Reshaping a nanobody against a Halomonas DUF6683 protein

The starting design was a 122-residue nanobody modeled against a largely helical face of a DUF6683 family protein from Halomonas desiderata, with all three CDRs and a little framework in contact. Every structure and outcome here came from computation, and none from a laboratory measurement.

Target sequence: MASQFDELLRYNQMDPTDLADALTAYTVVMWLVANDRLDGQSDPARLKAVSEQIGPQFRAAPELRSLSPEQRAAEYERVAAMSLYGIAAYTAFEQKGDRSAKAELQAAAQESMQRVGWDLAALDITHRGFKPRR

Starting nanobody: QVQLQESGGGSVQPGGSLTLSCAASGYTNNIIVMGWFRQAPGKENEGVAAIIVDGGPTTYADSVKGRFTISRDNAKDTVYLRMNSLKPEDTAIYYCASHNLGLGFGEIIRYWGQGTQVTVSS

The two are predicted to dock like this:
């Protein structure tokens, strides 16, 4: 599963050795899940805009700068696993039409990101990155 | 490319049991979900059961919950659907499906098997 995440990052011109890029990708996945947008219609320009907007914030974060190489690798693996699980769970619940399980997954994605300051339900992905939903 | 081969279909009496299997081959590294759909005559496809291939939970349609069990073997390339307490309304062609992670964010590529007939009648 981690190698699938590495390939996803590389294809989207992100660095699979960079925890900030992994966290950026995770944030996008959580937004797609929470907003019912995991439909395969991603726009590369919007993804690039998000990366340019939030990647520097992750790289500047003291919590990330203080990690040892081993801690950084462990966190990357955790972020990759959470990202792929979100995609797979959403896909499985959509296949069956399990609205209750899907809603629980979406609420979990929203709650996890709110703990770090991101209200996914209040945001759209635009060509300028995340912006407040009007 | 992923190729899916179903087996285990057949005819049973109401209350009987069958186990379907689906072997995946080809480029299986990107499979993230496998599952079963069914199509009864004159009806649209219905998702029956799905399993997340990396040890995640299983999910079922309400109409089969408690009667059907999806599982995956240790090889991770074969899934099974154990169907107990079969009813005439379970009669359908059952299709195995794989959902593969694509390279774009949010991209899911789906592959289908050829289908296997299950008939439940007296």

Numbering runs sequentially along each chain, not by an antibody scheme, and residues are the nanobody's unless labeled as the target's. I32, V33, I52, T59 and H99 lay along the target helix spanning I87 to K96, while N29 made a backbone hydrogen bond to target Q4. In CDR3, L103 rested on target Y11, and F105 sat in a mostly hydrophobic pocket formed by target L8, N12, A25, V29 and L47. Each variant was built from the best design so far, the incumbent, and compared with it.

V33W, T59V, L103Q and F105K together appeared highly detrimental to predicted binding. The variant could not be placed reliably, leaving only the old contacts as a guide. F105K would put a charge in the nonpolar pocket, T59V removed the hydroxyl that could bond to target D98, and V33W might crowd target A88 and A92. Any of these could have contributed.

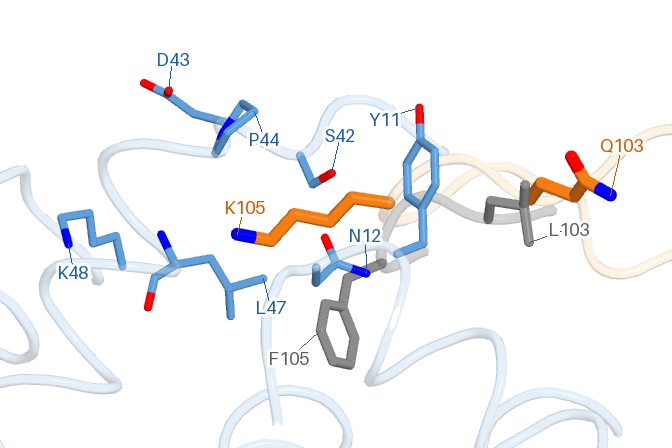
F105K and L103Q are overlaid on the incumbent's pose near target Y11, N12 and L47, with old side chains gray, new ones orange and target residues blue. Each close-up shows one of several predicted models, with close polar atoms joined by dashes; the discussion ignores those that don't recur across predictions.

The modeled interface after N30H and F105S was plausibly much less stable. No dependable pose emerged. N30 had only grazed target Q4 and E7, so the likelier cause was serine, too small and polar to replace a ring packed among target L8, V29 and L47.

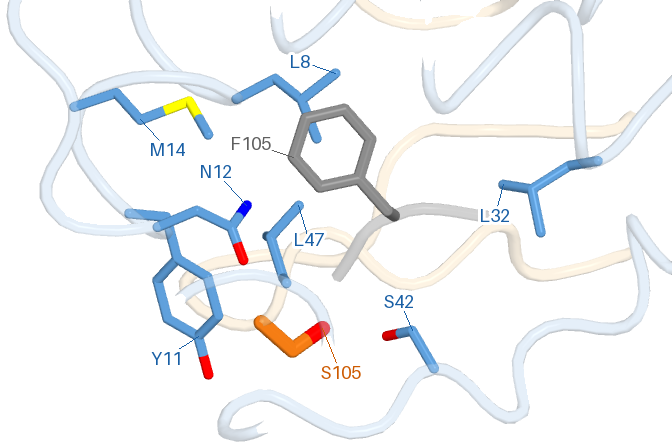
F105S is overlaid on the incumbent's pose beside target L8, N12 and L47.

When L103K, G104N and I108L were modeled, the complex was destabilized. Its geometry was uncertain, and the old contacts offered little explanation: L103 had leaned on target Y11, but G104 had only brushed that region, and I108 had scarcely reached target I87 and T91.

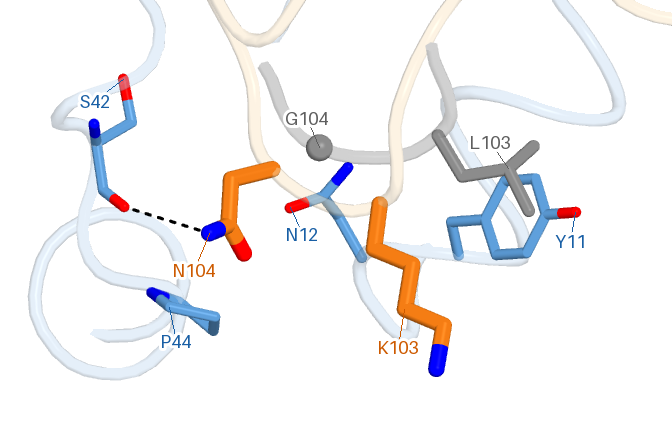
L103K and G104N are shown with target Y11, N12 and S42.

Judged against the incumbent, the variant with P57S and I108L had a looser predicted hold on the target. P57 had lain against target Y85, and serine may have sacrificed both that packing and proline's rigidity. Without a trustworthy pose, and with I108L also present, the cause stayed open.

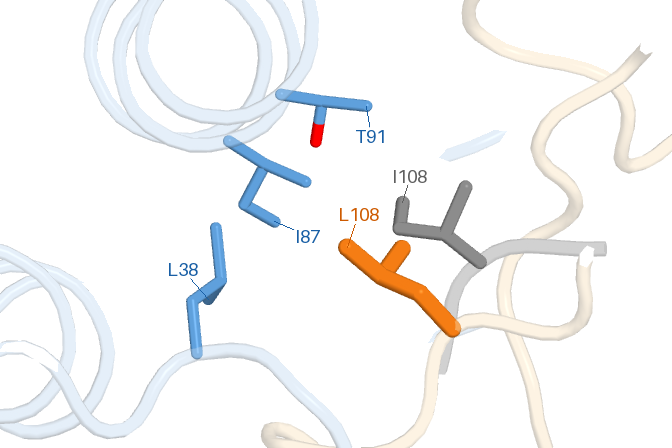
I108L is shown near target L38, I87 and T91.

D54S, L101K and G106P appeared detrimental to computed binding. The new contacts could not be established. Lysine brought a charge where L101 had met the nonpolar target I87, and proline, which restricts the backbone and lacks an amide hydrogen, may have disrupted the backbone hydrogen bond between G106 and target G40.

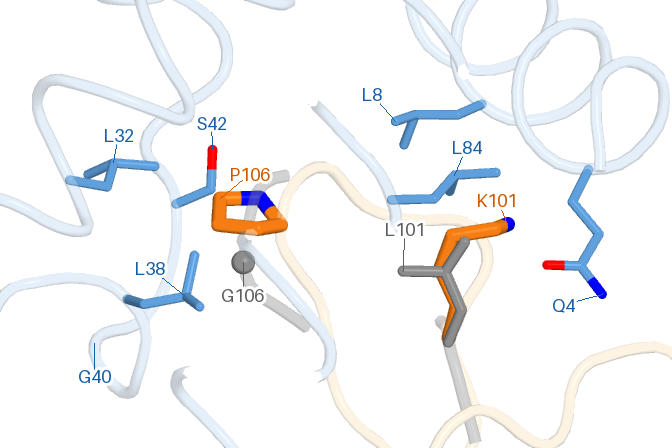
G106P and L101K are shown with target Q4, L38, G40 and L84.

After N30R, D54L, G104E and F105I, the predicted interface was plausibly more stable. R30 formed a salt bridge with target E7, which the shorter asparagine had hardly reached. E104 packed against target Y11 and S42 and hydrogen-bonded to the latter, while L54 kept the contact with target M1. I105 stayed in the pocket, though without phenylalanine's contact with target V29 or its backbone bond to target S42. Elsewhere, L101 gained target L84 and G106 made a backbone bond with target D39, although K65 came near the like-charged target K96. The new polar pairings may explain the gain, but no mutation was isolated. All four were carried forward.

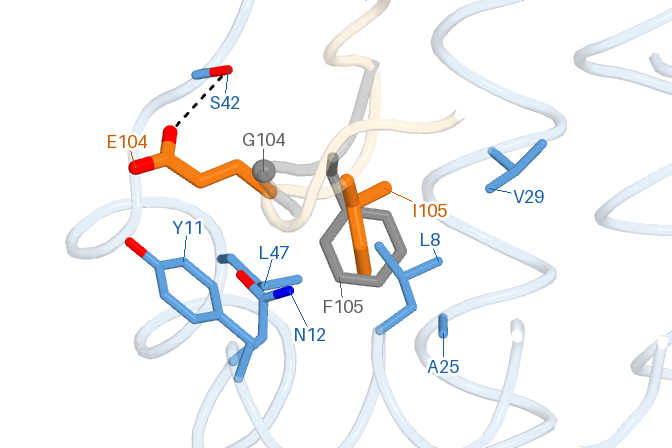
F105I and G104E are shown among target L8, Y11, A25, S42 and L47.

Modeling L103K and E107R stabilized the complex further, and both joined the incumbent. K103 preserved the packing on target Y11, presumably through its long hydrocarbon stem, and the backbone bond to target N12. R107 hydrogen-bonded to target S42, whereas glutamate had had no steady partner, and a positive charge may also suit the nearby target D39. R30 added packing on target Y11 and I31 a backbone bond to target Q4, while L101 lost target L84. L103K had earlier belonged to a losing variant, a reminder that a group's outcome need not describe each member.

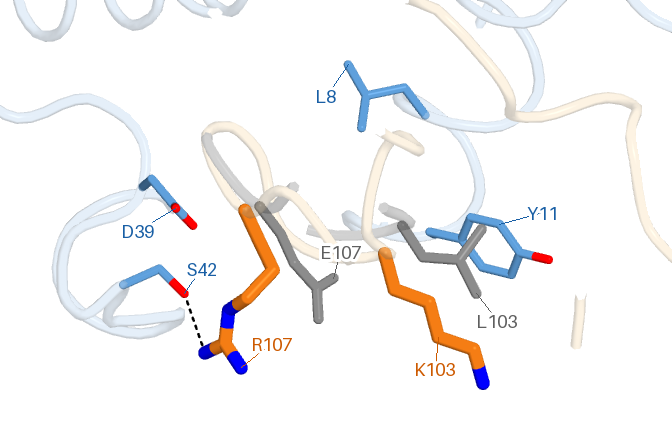
L103K and E107R are shown with target Y11, D39 and S42.

Compared with this incumbent, the variant carrying I31P, I32V, G56Y and I105M had a far looser predicted grip. It found no convincing pose. Proline could have disturbed the backbone bond from I31 to target Q4, valine shortened a side chain that had met target I87 and A88, and flexible methionine may have fitted the pocket less well than isoleucine.

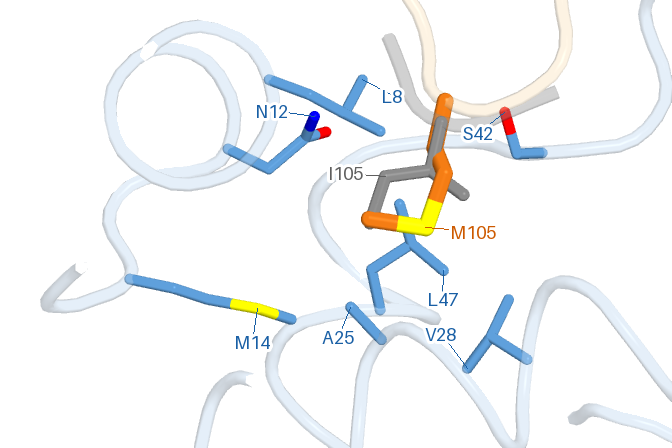
I105M is shown among target L8, N12, A25 and L47.

G35D, G55R and I105T appeared severely detrimental to modeled binding. The placement was again unreliable. Threonine is branched like isoleucine but smaller and polar, probably a poor match for target L8 and L47. The other mutations put charged side chains on glycines with little or no target contact, and might have strained the nanobody itself.

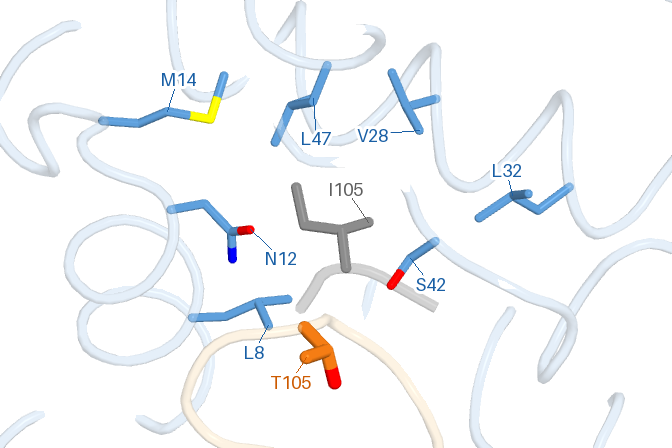
I105T is overlaid on the incumbent's pose near target L8, V28 and L47.

With P57D, H99V and K103Y, the computed interface was plausibly more stable. D57 hydrogen-bonded to target Y85, which proline by then only skimmed. Y103 kept the backbone bond to target N12 and offered target Y11 an aromatic partner. V99 still packed on target T91 but gave up histidine's hydrogen bond to target Q95, and A49 lost its bond there too. R30 and V33 each shed some packing, while T59 regained its bond to target D98 and L101 reached target Q4 and L84. The gains seemingly outweighed the losses, and all three mutations were kept.

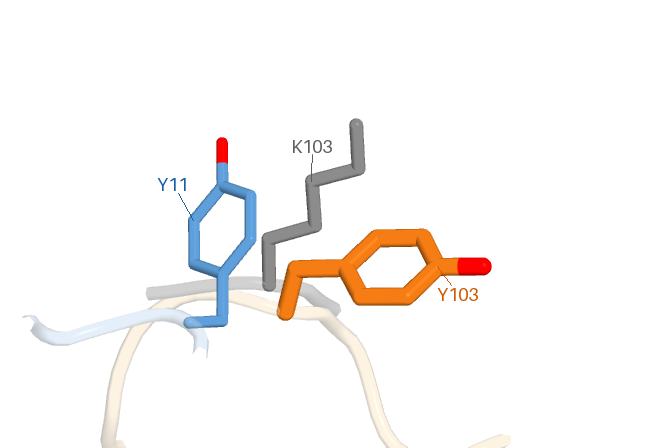
K103Y is shown beside target Y11.

When L54I, V99Y, Y103L and I105F were modeled, the complex was greatly destabilized. Each mutated position kept its partners, and Y99, L103 and F105 even added target Q95, E7 and V29, respectively. However, L101 lost target Q4 and L84, and E104 lost its hydrogen bond to target S42. The larger rings at 99 and 105 may have shifted CDR3 at their neighbors' expense.

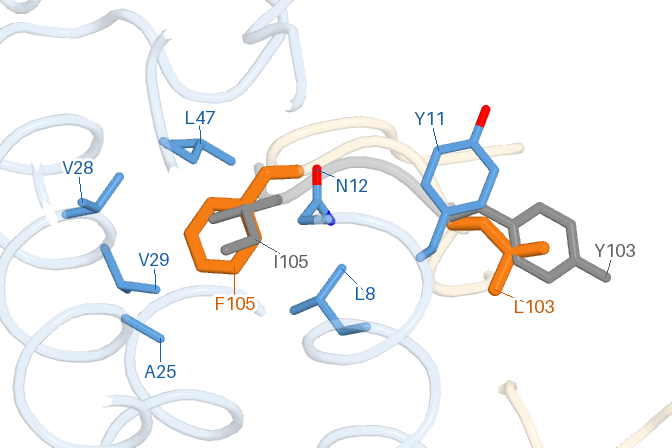
I105F and Y103L are shown with target L8, Y11, V29 and L47.

Against the incumbent, the V33I and I105F variant's expected hold was much looser. I33 added contact with target T91, and F105 reached target V28 and made a backbone bond to target S42. Meanwhile T59 lost its packing on target A92 and K96 and its bond to target D98. One reading is that the extra bulk lifted CDR2 off the helix.

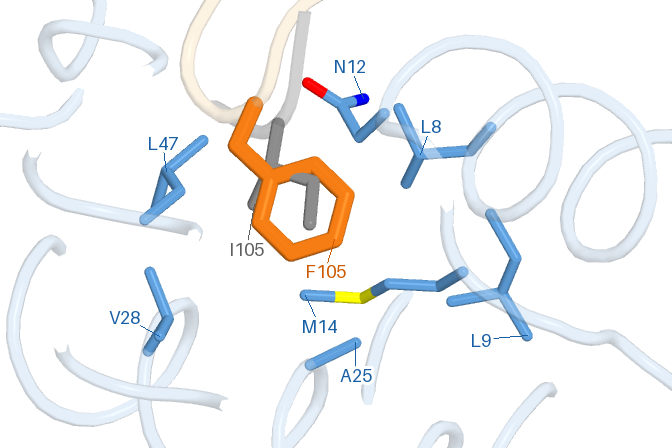
I105F is shown among target L8, A25, V28 and L47.

N29D and I108V appeared inconsequential for predicted binding, and neither was kept. D29 preserved the backbone bond to target Q4, and V108 preserved the packing and backbone bond that I108 by then made with target D39. Main-chain bonds can survive a modest side-chain change, which probably explains the tolerance.

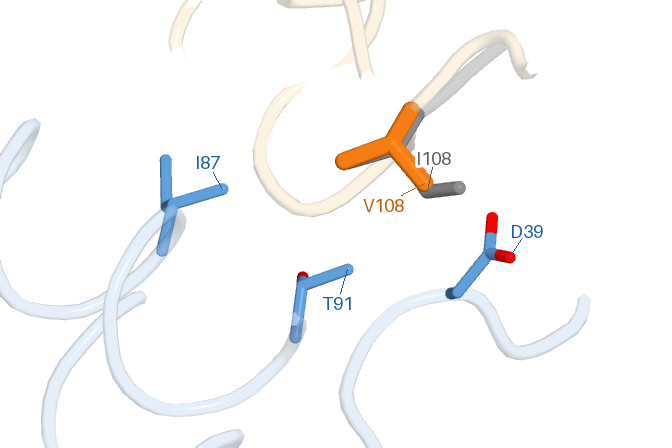
I108V is shown with target D39, I87 and T91.

The modeled interface after R107F and I108L was plausibly far less stable. Local changes explained little: R107 had been only lightly touching target D39 and S42, F107 brushed the latter, and L108 packed on target D39 and T91. However, the backbone bond from position 108 to target D39 disappeared, as did the bond from E104 to target S42 and the packing of L101 on target L84, suggesting a rearranged loop.

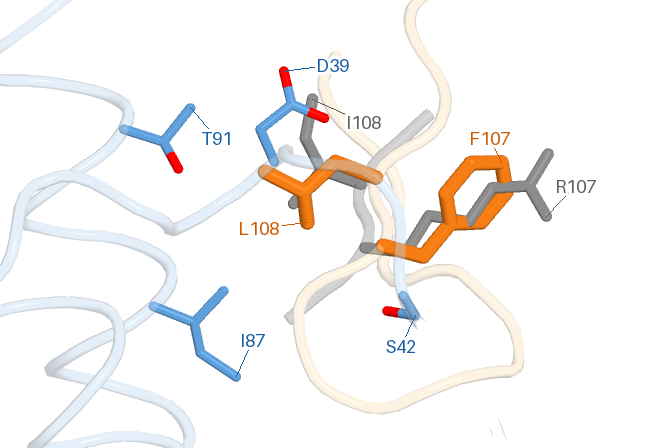
I108L and R107F are shown with target D39, S42 and T91.

Once R30G, Y103D, G106A and I108V were modeled, the complex was strongly destabilized. Glycine erased the salt bridge to target E7. A106 packed on target L32 and L38, but both it and V108 lacked the earlier backbone bonds to target D39. D103 retained tyrosine's partners with a much smaller surface. Since I108V had been tolerated before, the other mutations were the likelier causes.

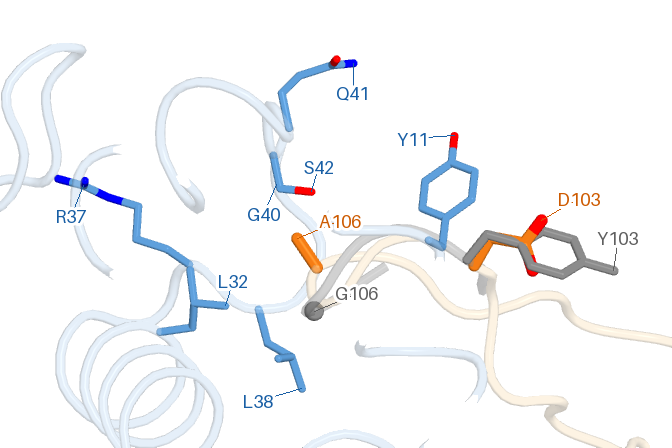
G106A and Y103D are shown with target Y11, L32 and L38.

Judged against the incumbent, the variant with R30K, I32W, D57I and G106H had a far weaker predicted hold. No reliable pose was available. Lysine kept the charge at 30, but isoleucine could not reproduce aspartate's hydrogen bond to target Y85. Tryptophan may have crowded target I87 and A88, and histidine the loop around target D39.

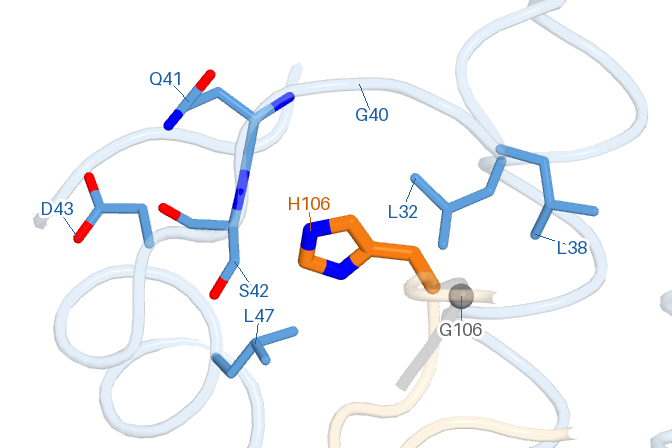
G106H is shown near target L32, L38, G40 and S42.

The best design overall carried N30R, D54L, P57D, H99V, L103Y, G104E, F105I and E107R relative to the start. It was predicted to bind far better than the starting nanobody, with a confidently modeled interface.

Final nanobody: QVQLQESGGGSVQPGGSLTLSCAASGYTNRIIVMGWFRQAPGKENEGVAAIIVLGGDTTYADSVKGRFTISRDNAKDTVYLRMNSLKPEDTAIYYCASVNLGYEIGRIIRYWGQGTQVTVSS

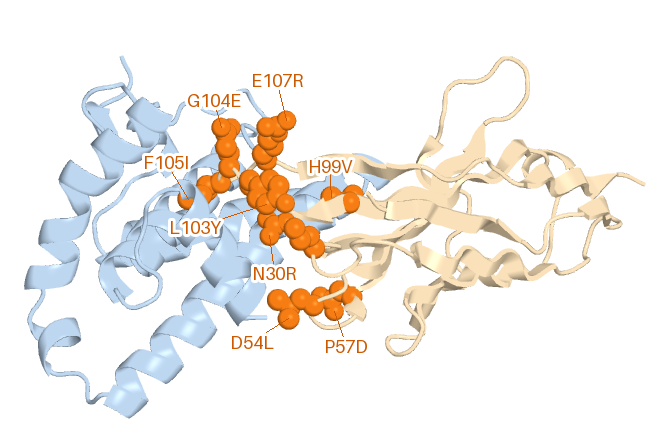
The whole final complex is shown with the target pale blue, the nanobody pale orange and side chains that differ from the start as orange spheres.

The predictions favored a binder with a compact hydrophobic side chain, here I105, in the pocket of target L8, A25 and L47. Position 103 needed to cover target Y11, which leucine, lysine and tyrosine all did, with tyrosine in the best design. Along the target helix from A81 to K96, they favored modest aliphatic side chains at 32, 33, 52, 54, 99 and 101. Polar partners surrounded this packing: R30 for target E7, D57 for target Y85, T59 for target D98, E104 for target S42 and R110 for target D39, which the backbones of G106 and I108 also held.

The predictions disfavored variants with polar residues or methionine at 105, a return to phenylalanine there, extra bulk at 33, leucine at 108, or any of the tested replacements for G106. Because mutations always came in groups, these were trends and not isolated effects. Above all, the models argued against gaining local contacts at the cost of the hydrogen bonds and packing made by the rest of the loops.